Researcher: A methionine on a helix of ferrous iron transport protein A, our target, sits amid the site this nanobody is modelled to cover.

The target sequence is: MRLCEVEPGRSVRVKRITGGPVGRFMEMGLLPGTEVKVVKRAPLGDPIEVIVRGYRLSLRLEEAKYLEVE

The starting nanobody, numbered sequentially rather than by antibody convention, is: QVQLQESGGGLEQPGGSLRLSCATSGVDYDRTYVGWYRQAPGKQRELVATFGKYDITIYADFVEGRFTISRDNAKNTVYLQMNGLRPEDTAVYYCHALDNDQSRPRPKKYWGQGTQVTVSS

Co-folded model of the target and the binder:
């Protein structure tokens, strides 16, 4: 399952970074094993807002598709 | 006090090979990714490869199987074996440590001084 597919209100764990701006994901703490809560989607469905390690983060679906989650 | 010391850069022909070394000190390998970024003139620094917890390796797409990252725990050294070198691989290569200290909102990053790799026909 990809992070872009997760419904708001769910918490998931990063399994793997599959591509994209890998360095940016890592620096934001989106590393394997990290818990991510999807908080909401913007009115047009993109971007999504997530909580990572207590910090809020806005991700476009084009970015979130590179994060495999479980 | 994390310290990162790169070596092994140099001049090579297309198709050639180089092995970069990053000697580390003050690094907790159980929580820190150690790897390589590169910066070509006029470009932003970009991830090449990194090695982390549980022997996880991450490679940039442009590597295309040509580079291999490895770690020698006894020597506290991370290596980048670079094969099939191309002119577009010309850059300064930086050792990079990303300390995933869970007490922080974000991991803390550290940089080496860089080593020049030049690939020319």
């Amino acid at each position: 399952m990809r992070l872009c597919e997760v419904e708001p209100g769910r918490s998931v764990r990063v399994k793997r970074i599959t591509g994209g701006p890998v360095g940016r994901f890592m620096e934001m703490g989106l590393l394997p094993g990290t818990e991510v809560k999807v908080v909401k989607r913007a009115p047009l469905g993109d971007p999504i807002e997530v909580i990572v390690r207590g910090y809020r983060l806005s991700l476009r679906l084009e970015e979130a598709k590179y994060l495999e989650v479980e | 006090q994390v310290q990162l010391q790169e070596s092994g850069g140099g001049l090579e022909q297309p198709g050639g090979s180089l092995r970069l070394s990053c000697a580390t000190s003050g690094v907790d390998y159980d929580r820190t990714y150690v790897g390589w970024y590169r910066q070509a003139p006029g470009k932003q620094r970009e991830l090449v490869a990194t090695f982390g917890k549980y022997d996880i390796t991450i490679y940039a797409d442009f590597v295309e199987g040509r580079f291999t990252i490895s770690r020698d725990n006894a020597k506290n050294t991370v290596y980048l074996q670079m094969n099939g070198l191309r002119p577009e691989d010309t850059a300064v290569y930086y050792c990079h440590a990303l300390d995933n200290d869970q007490s922080r909102p974000r991991p803390k990053k550290y940089w080496g001084q860089g080593t020049q790799v030049t690939v020319s026909s």

Modeller: That methionine is target M26, contacted by binder Y33, T50, I58 and L98. All structures and outcomes here are computed, and only experiments could confirm them. Each trial is compared with the incumbent, the best design so far.

Researcher: Binder R106 in CDR3 hydrogen-bonds to target Y55 and rests against it. What does R106→K do?

Modeller: The calculation finds little difference, so the incumbent stays. Lysine keeps the packing but loses the hydrogen bond, perhaps offset by a new backbone bond between binder P105 and target R53.

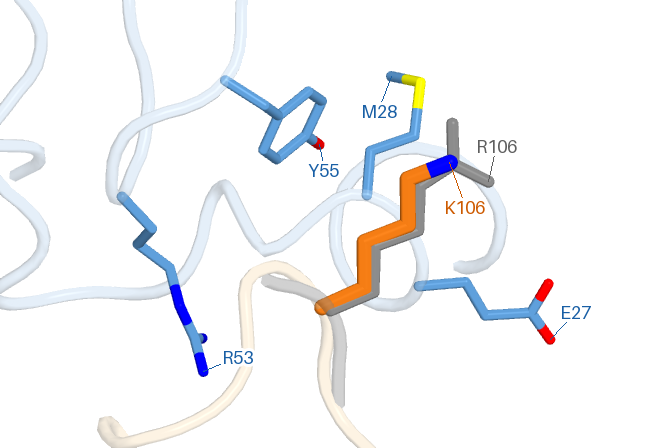
R106→K, with the old side chain gray, the new one orange, and target E27, M28, R53 and Y55 blue. Here and below, any dashes link polar atoms that lie close in one sampled model; the discussion ignores those that don't recur across predictions.

Researcher: And Y33→F/H96→N/N100→A? Y33 in CDR1 lies against target M26 and L31. In CDR3, H96 grazes target E27, while N100 touches target L31 and hydrogen-bonds to R53.

Modeller: They tie in silico and are dropped. F33 keeps both contacts, N96 has no steady partner, and A100 has only a backbone bond to R53. Added contacts from binder I58 and P105 may compensate.

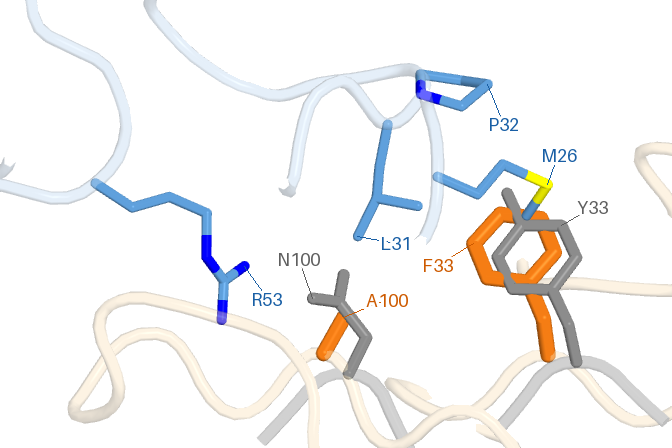
Y33→F/N100→A beside target M26, L31, P32 and R53.

Researcher: I58 in CDR2 leans on target M26. How does I58→Y fare?

Modeller: It is favored by the calculation and becomes the incumbent. Tyrosine trades M26 for target I17 on a strand and V22 on the helix, probably because its longer ring can span both hydrophobic side chains.

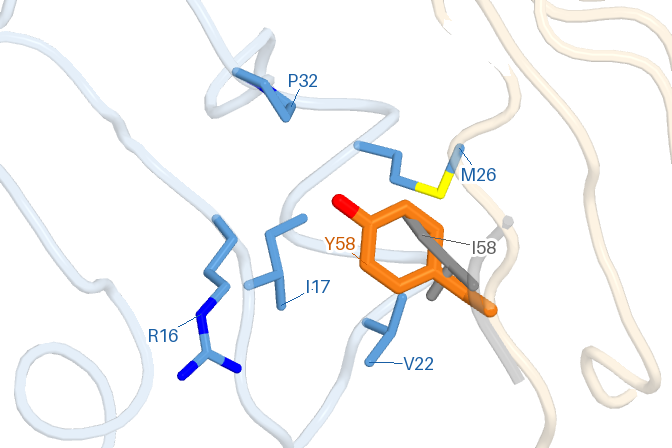
I58→Y beside target I17, V22 and M26.

Researcher: L98 in CDR3 sits against target M26 and E27. What about L98→F?

Modeller: It underperforms badly in silico. Both contacts persist, and binder Y58 gains a hydrogen bond to the target's I17 backbone, so contacts don't explain the loss. The rigid ring may fit poorly against the helix.

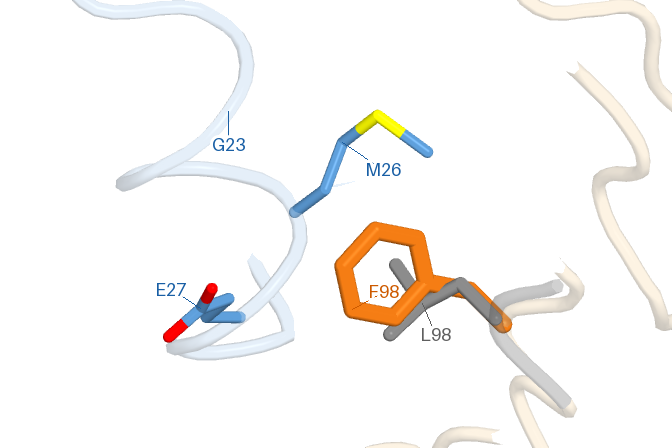
L98→F beside target G23, M26 and E27.

Researcher: What of N100→D, where asparagine touches target L31 and hydrogen-bonds to R53?

Modeller: That swap is computed to be favorable and carries forward. Aspartate keeps L31 and forms a salt bridge with R53, suggesting a benefit from adding complementary charge without bulk. Elsewhere, binder Y58 gains target M26 and the I17 backbone bond, while binder L98 loses target E27.

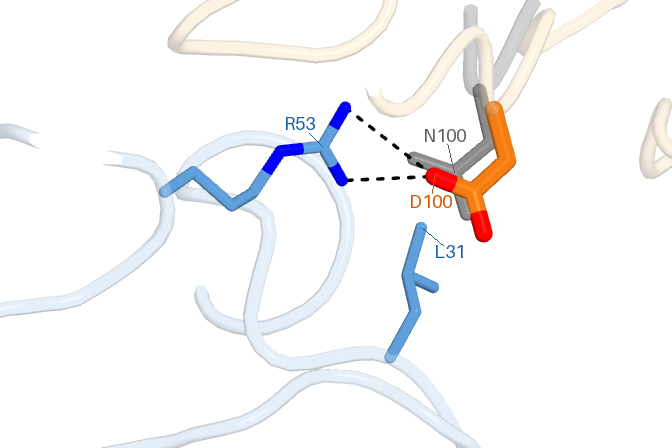
N100→D beside target L31 and R53.

Researcher: R106 now simply rests on target Y55. How does R106→W compare?

Modeller: It is disfavored by the calculation. Tryptophan only brushes target E27 and R53, and binder P105 also loses Y55. The bulky ring may unsettle this stretch of loop.

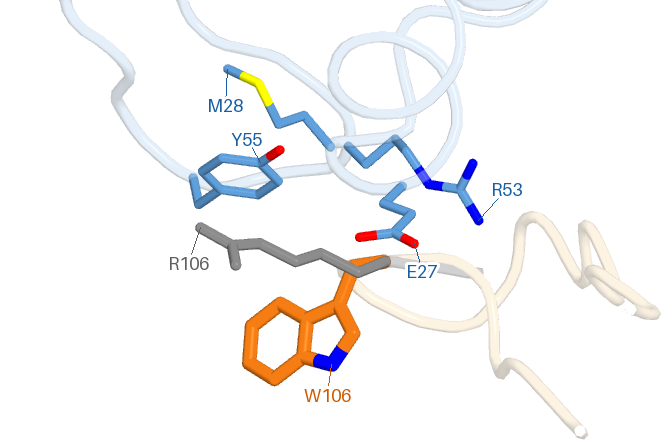
R106→W beside target E27, R53 and Y55.

Researcher: Consider Y33→I/Y58→H/P107→R. Y33 covers target M26 and L31, Y58 meets target I17, V22 and M26, and P107 in CDR3 touches target G29, L31 and R53.

Modeller: Together they are computed to be strongly unfavorable, and the nanobody cannot be placed reliably. Disturbing three packing positions may remove too much support, but no single swap can be blamed.

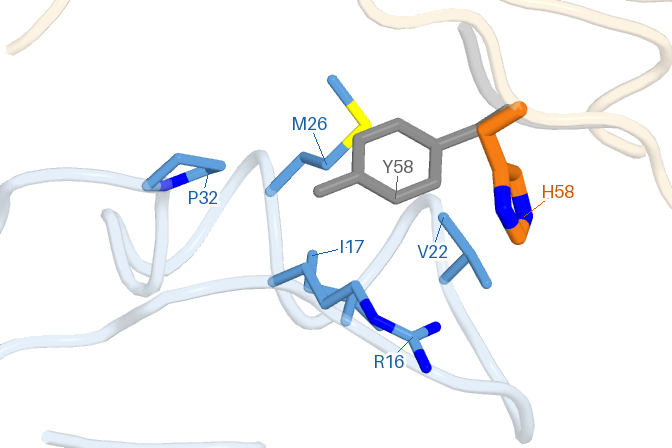
Y58→H, with the variant laid onto the earlier design's pose, beside target I17, V22 and M26.

Researcher: And I56→V/R104→L/R106→K? I56 in CDR2 touches target P32, R104 in CDR3 makes a backbone hydrogen bond to target R53, and R106 meets target Y55.

Modeller: The computed result is about even, so the incumbent stands. The shorter valine loses P32, leucine preserves the backbone bond, and lysine touches target M28 and Y55.

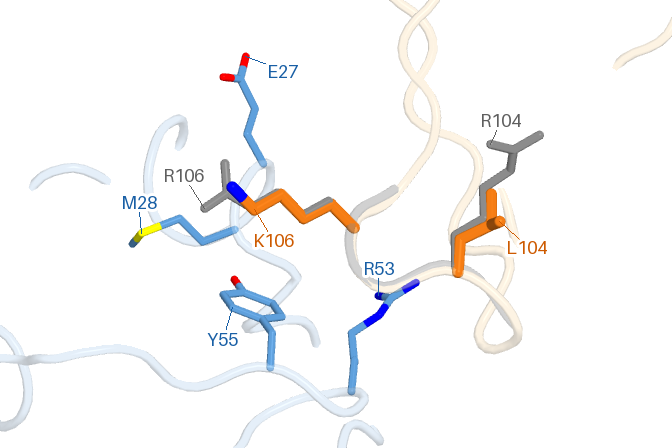
R104→L/R106→K with target M28, R53 and Y55.

Researcher: What happens with Y33→P/L98→M/R106→N? Y33 and L98 both contact target M26 and L31, and R106 contacts target Y55.

Modeller: The combination is heavily disfavored by the calculation, with no dependable binding arrangement. Proline removes an aromatic ring and could distort the backbone, though its effect isn't isolated.

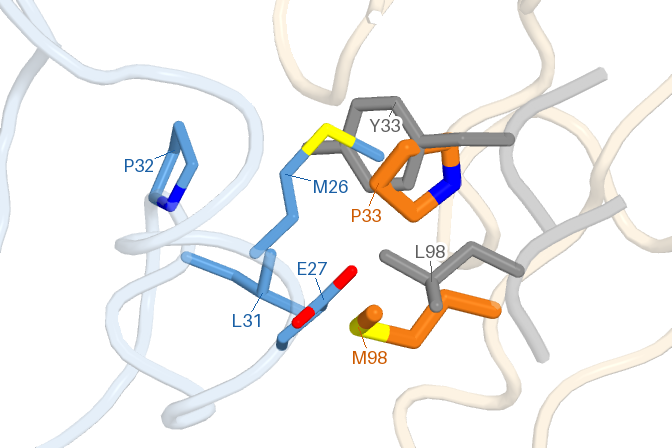
Y33→P/L98→M beside target M26, E27 and L31.

Researcher: Take L98→V/K108→P/K109→H, all in CDR3. L98 meets target M26 and L31, K108 has no steady partner, and K109 forms a salt bridge with target E27.

Modeller: In silico, this underperforms by a wide margin. Valine reaches only M26, proline stays unengaged, and histidine touches E27 without the salt bridge. Binder Y58 also loses M26. Reduced packing and lost charge pairing could both contribute.

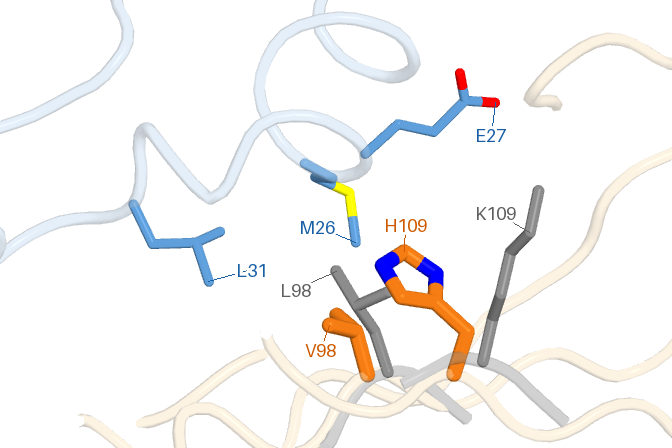
L98→V/K109→H beside target M26, E27 and L31.

Researcher: What does R104→L do alone, given that backbone bond to target R53?

Modeller: It is computed to be neutral and isn't kept. The bond survives, presumably because it doesn't require the binder's arginine side chain.

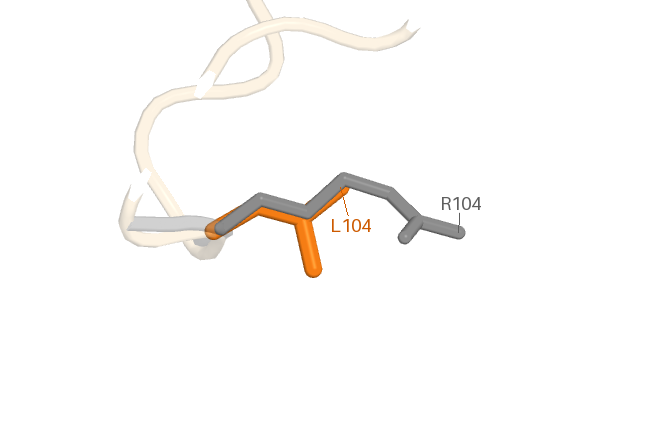
R104→L, with no target residue close enough to draw.

Researcher: How about Y58→F/Q102→E/R104→S? Y58 bonds to the target's I17 backbone and nestles against I17, V22 and M26. Q102 in CDR3 hydrogen-bonds to target T34, and R104 has its backbone bond.

Modeller: The set is strongly disfavored by the calculation. Phenylalanine, lacking the hydroxyl, retains only V22. Glutamate loses T34 and grazes target R53, while serine keeps the backbone bond. The changes at 58 and 102 seem the likelier causes, but can't be separated.

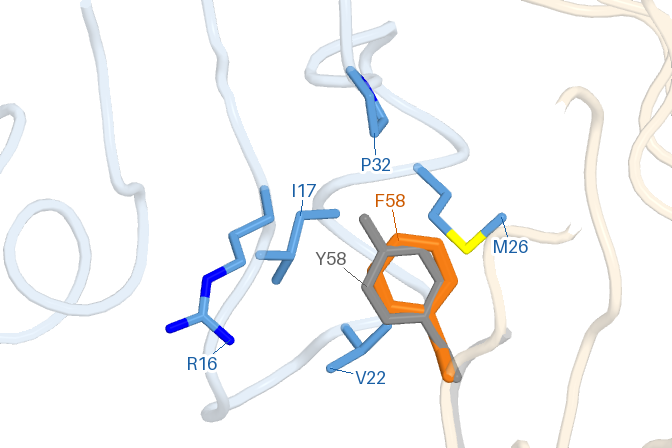
Y58→F beside target I17, V22 and M26.

Researcher: With R106 resting on target Y55, what does R106→K do in this incumbent?

Modeller: It comes out level in silico and isn't adopted. Lysine shifts from Y55 to target M28, suggesting that either contact can serve.

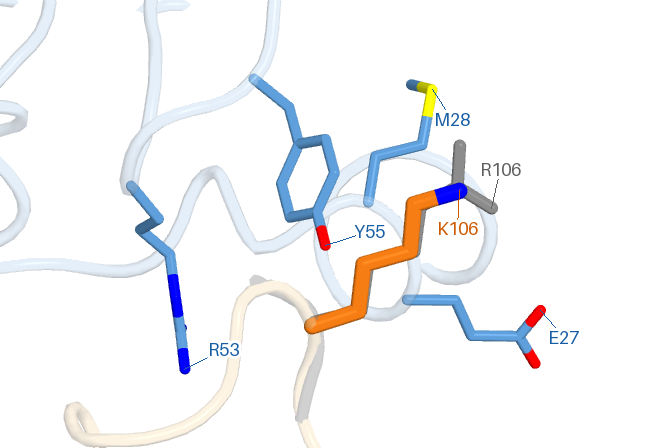
R106→K beside target M28 and Y55.

Researcher: Binder Y54 in CDR2 only skims target P32. And Y54→S?

Modeller: The calculation has no real preference, so the incumbent remains. Serine makes no lasting contact, and binder L98 regains target E27. The ring probably contributes little.

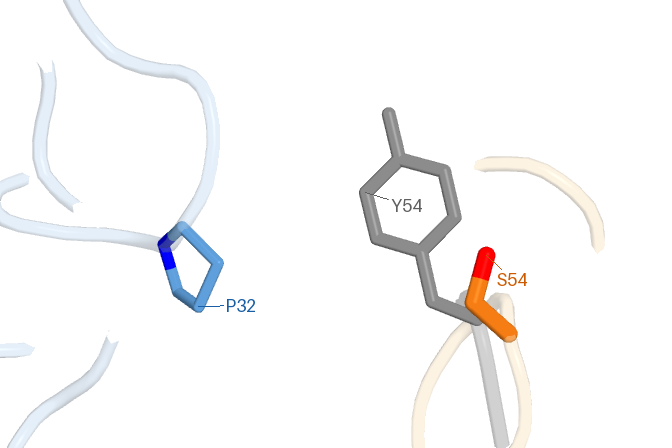
Y54→S beside target P32.

Researcher: What about Y54→D/R106→K/K108→P? Y54 skims target P32, R106 rests on target Y55, and K108 lacks a steady partner.

Modeller: This outperforms the incumbent in silico and replaces it. K106 touches both target M28 and Y55, and binder L98 regains target E27, but neither D54 nor P108 steadily engages the target. Contacts don't readily explain the gain, since similar ones appear in neutral trials. Proline might stiffen CDR3, though the credit belongs to the set.

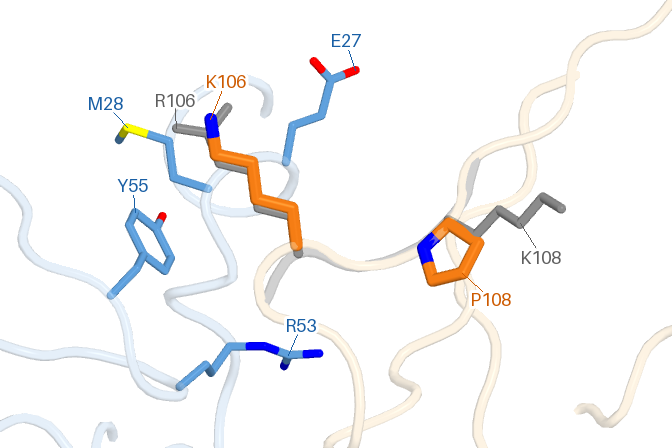
R106→K/K108→P with target E27, M28 and Y55.

Researcher: Y33 still lies against target M26 and L31. How does Y33→Q fare?

Modeller: It is computed to be highly unfavorable. Glutamine scarcely reaches either residue, suggesting that a flexible polar side chain cannot replace a broad ring on this hydrophobic patch.

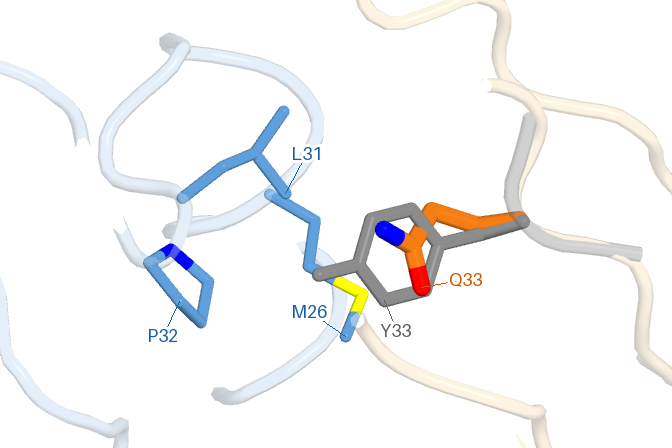
Y33→Q beside target M26, L31 and P32.

Researcher: Which design is best overall?

Modeller: The one carrying Y54→D/I58→Y/N100→D/R106→K/K108→P, which far outperforms the start in silico and has a confidently predicted interface.

Its sequence is: QVQLQESGGGLEQPGGSLRLSCATSGVDYDRTYVGWYRQAPGKQRELVATFGKDDITYYADFVEGRFTISRDNAKNTVYLQMNGLRPEDTAVYYCHALDDDQSRPKPPKYWGQGTQVTVSS

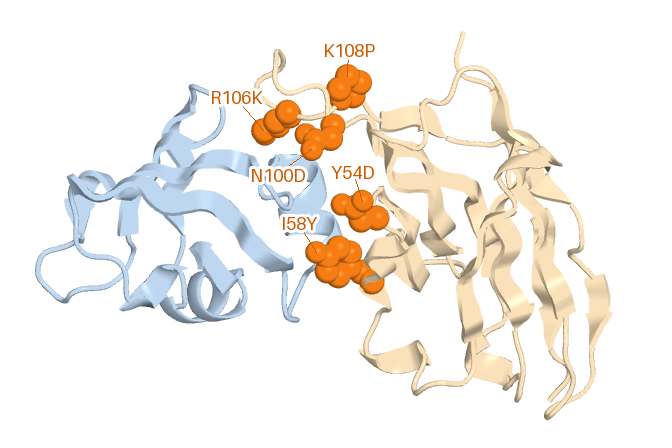
The whole final complex, with the target pale blue, the binder pale orange and side chains differing from the start as orange spheres.

Researcher: What does this target want from a binder?

Modeller: The predictions favor close packing over target I17, V22, M26 and L31. On the binder, that means an aromatic ring at 33, tyrosine at 58 to also bond with the target backbone, and leucine at 98, supported by L47 and T50. Around that patch, they favor aspartate at 100 opposite target R53. Keeping lysine at 109 for target E27 and glutamine at 102 for target T34 looks prudent, though that evidence comes from combined swaps.

Binder 104 works through its backbone and tolerates leucine, 54 needs no ring, and 106 accepts a long, flexible arginine or lysine. The predictions argue against glutamine at 33, phenylalanine at 98 and tryptophan at 106.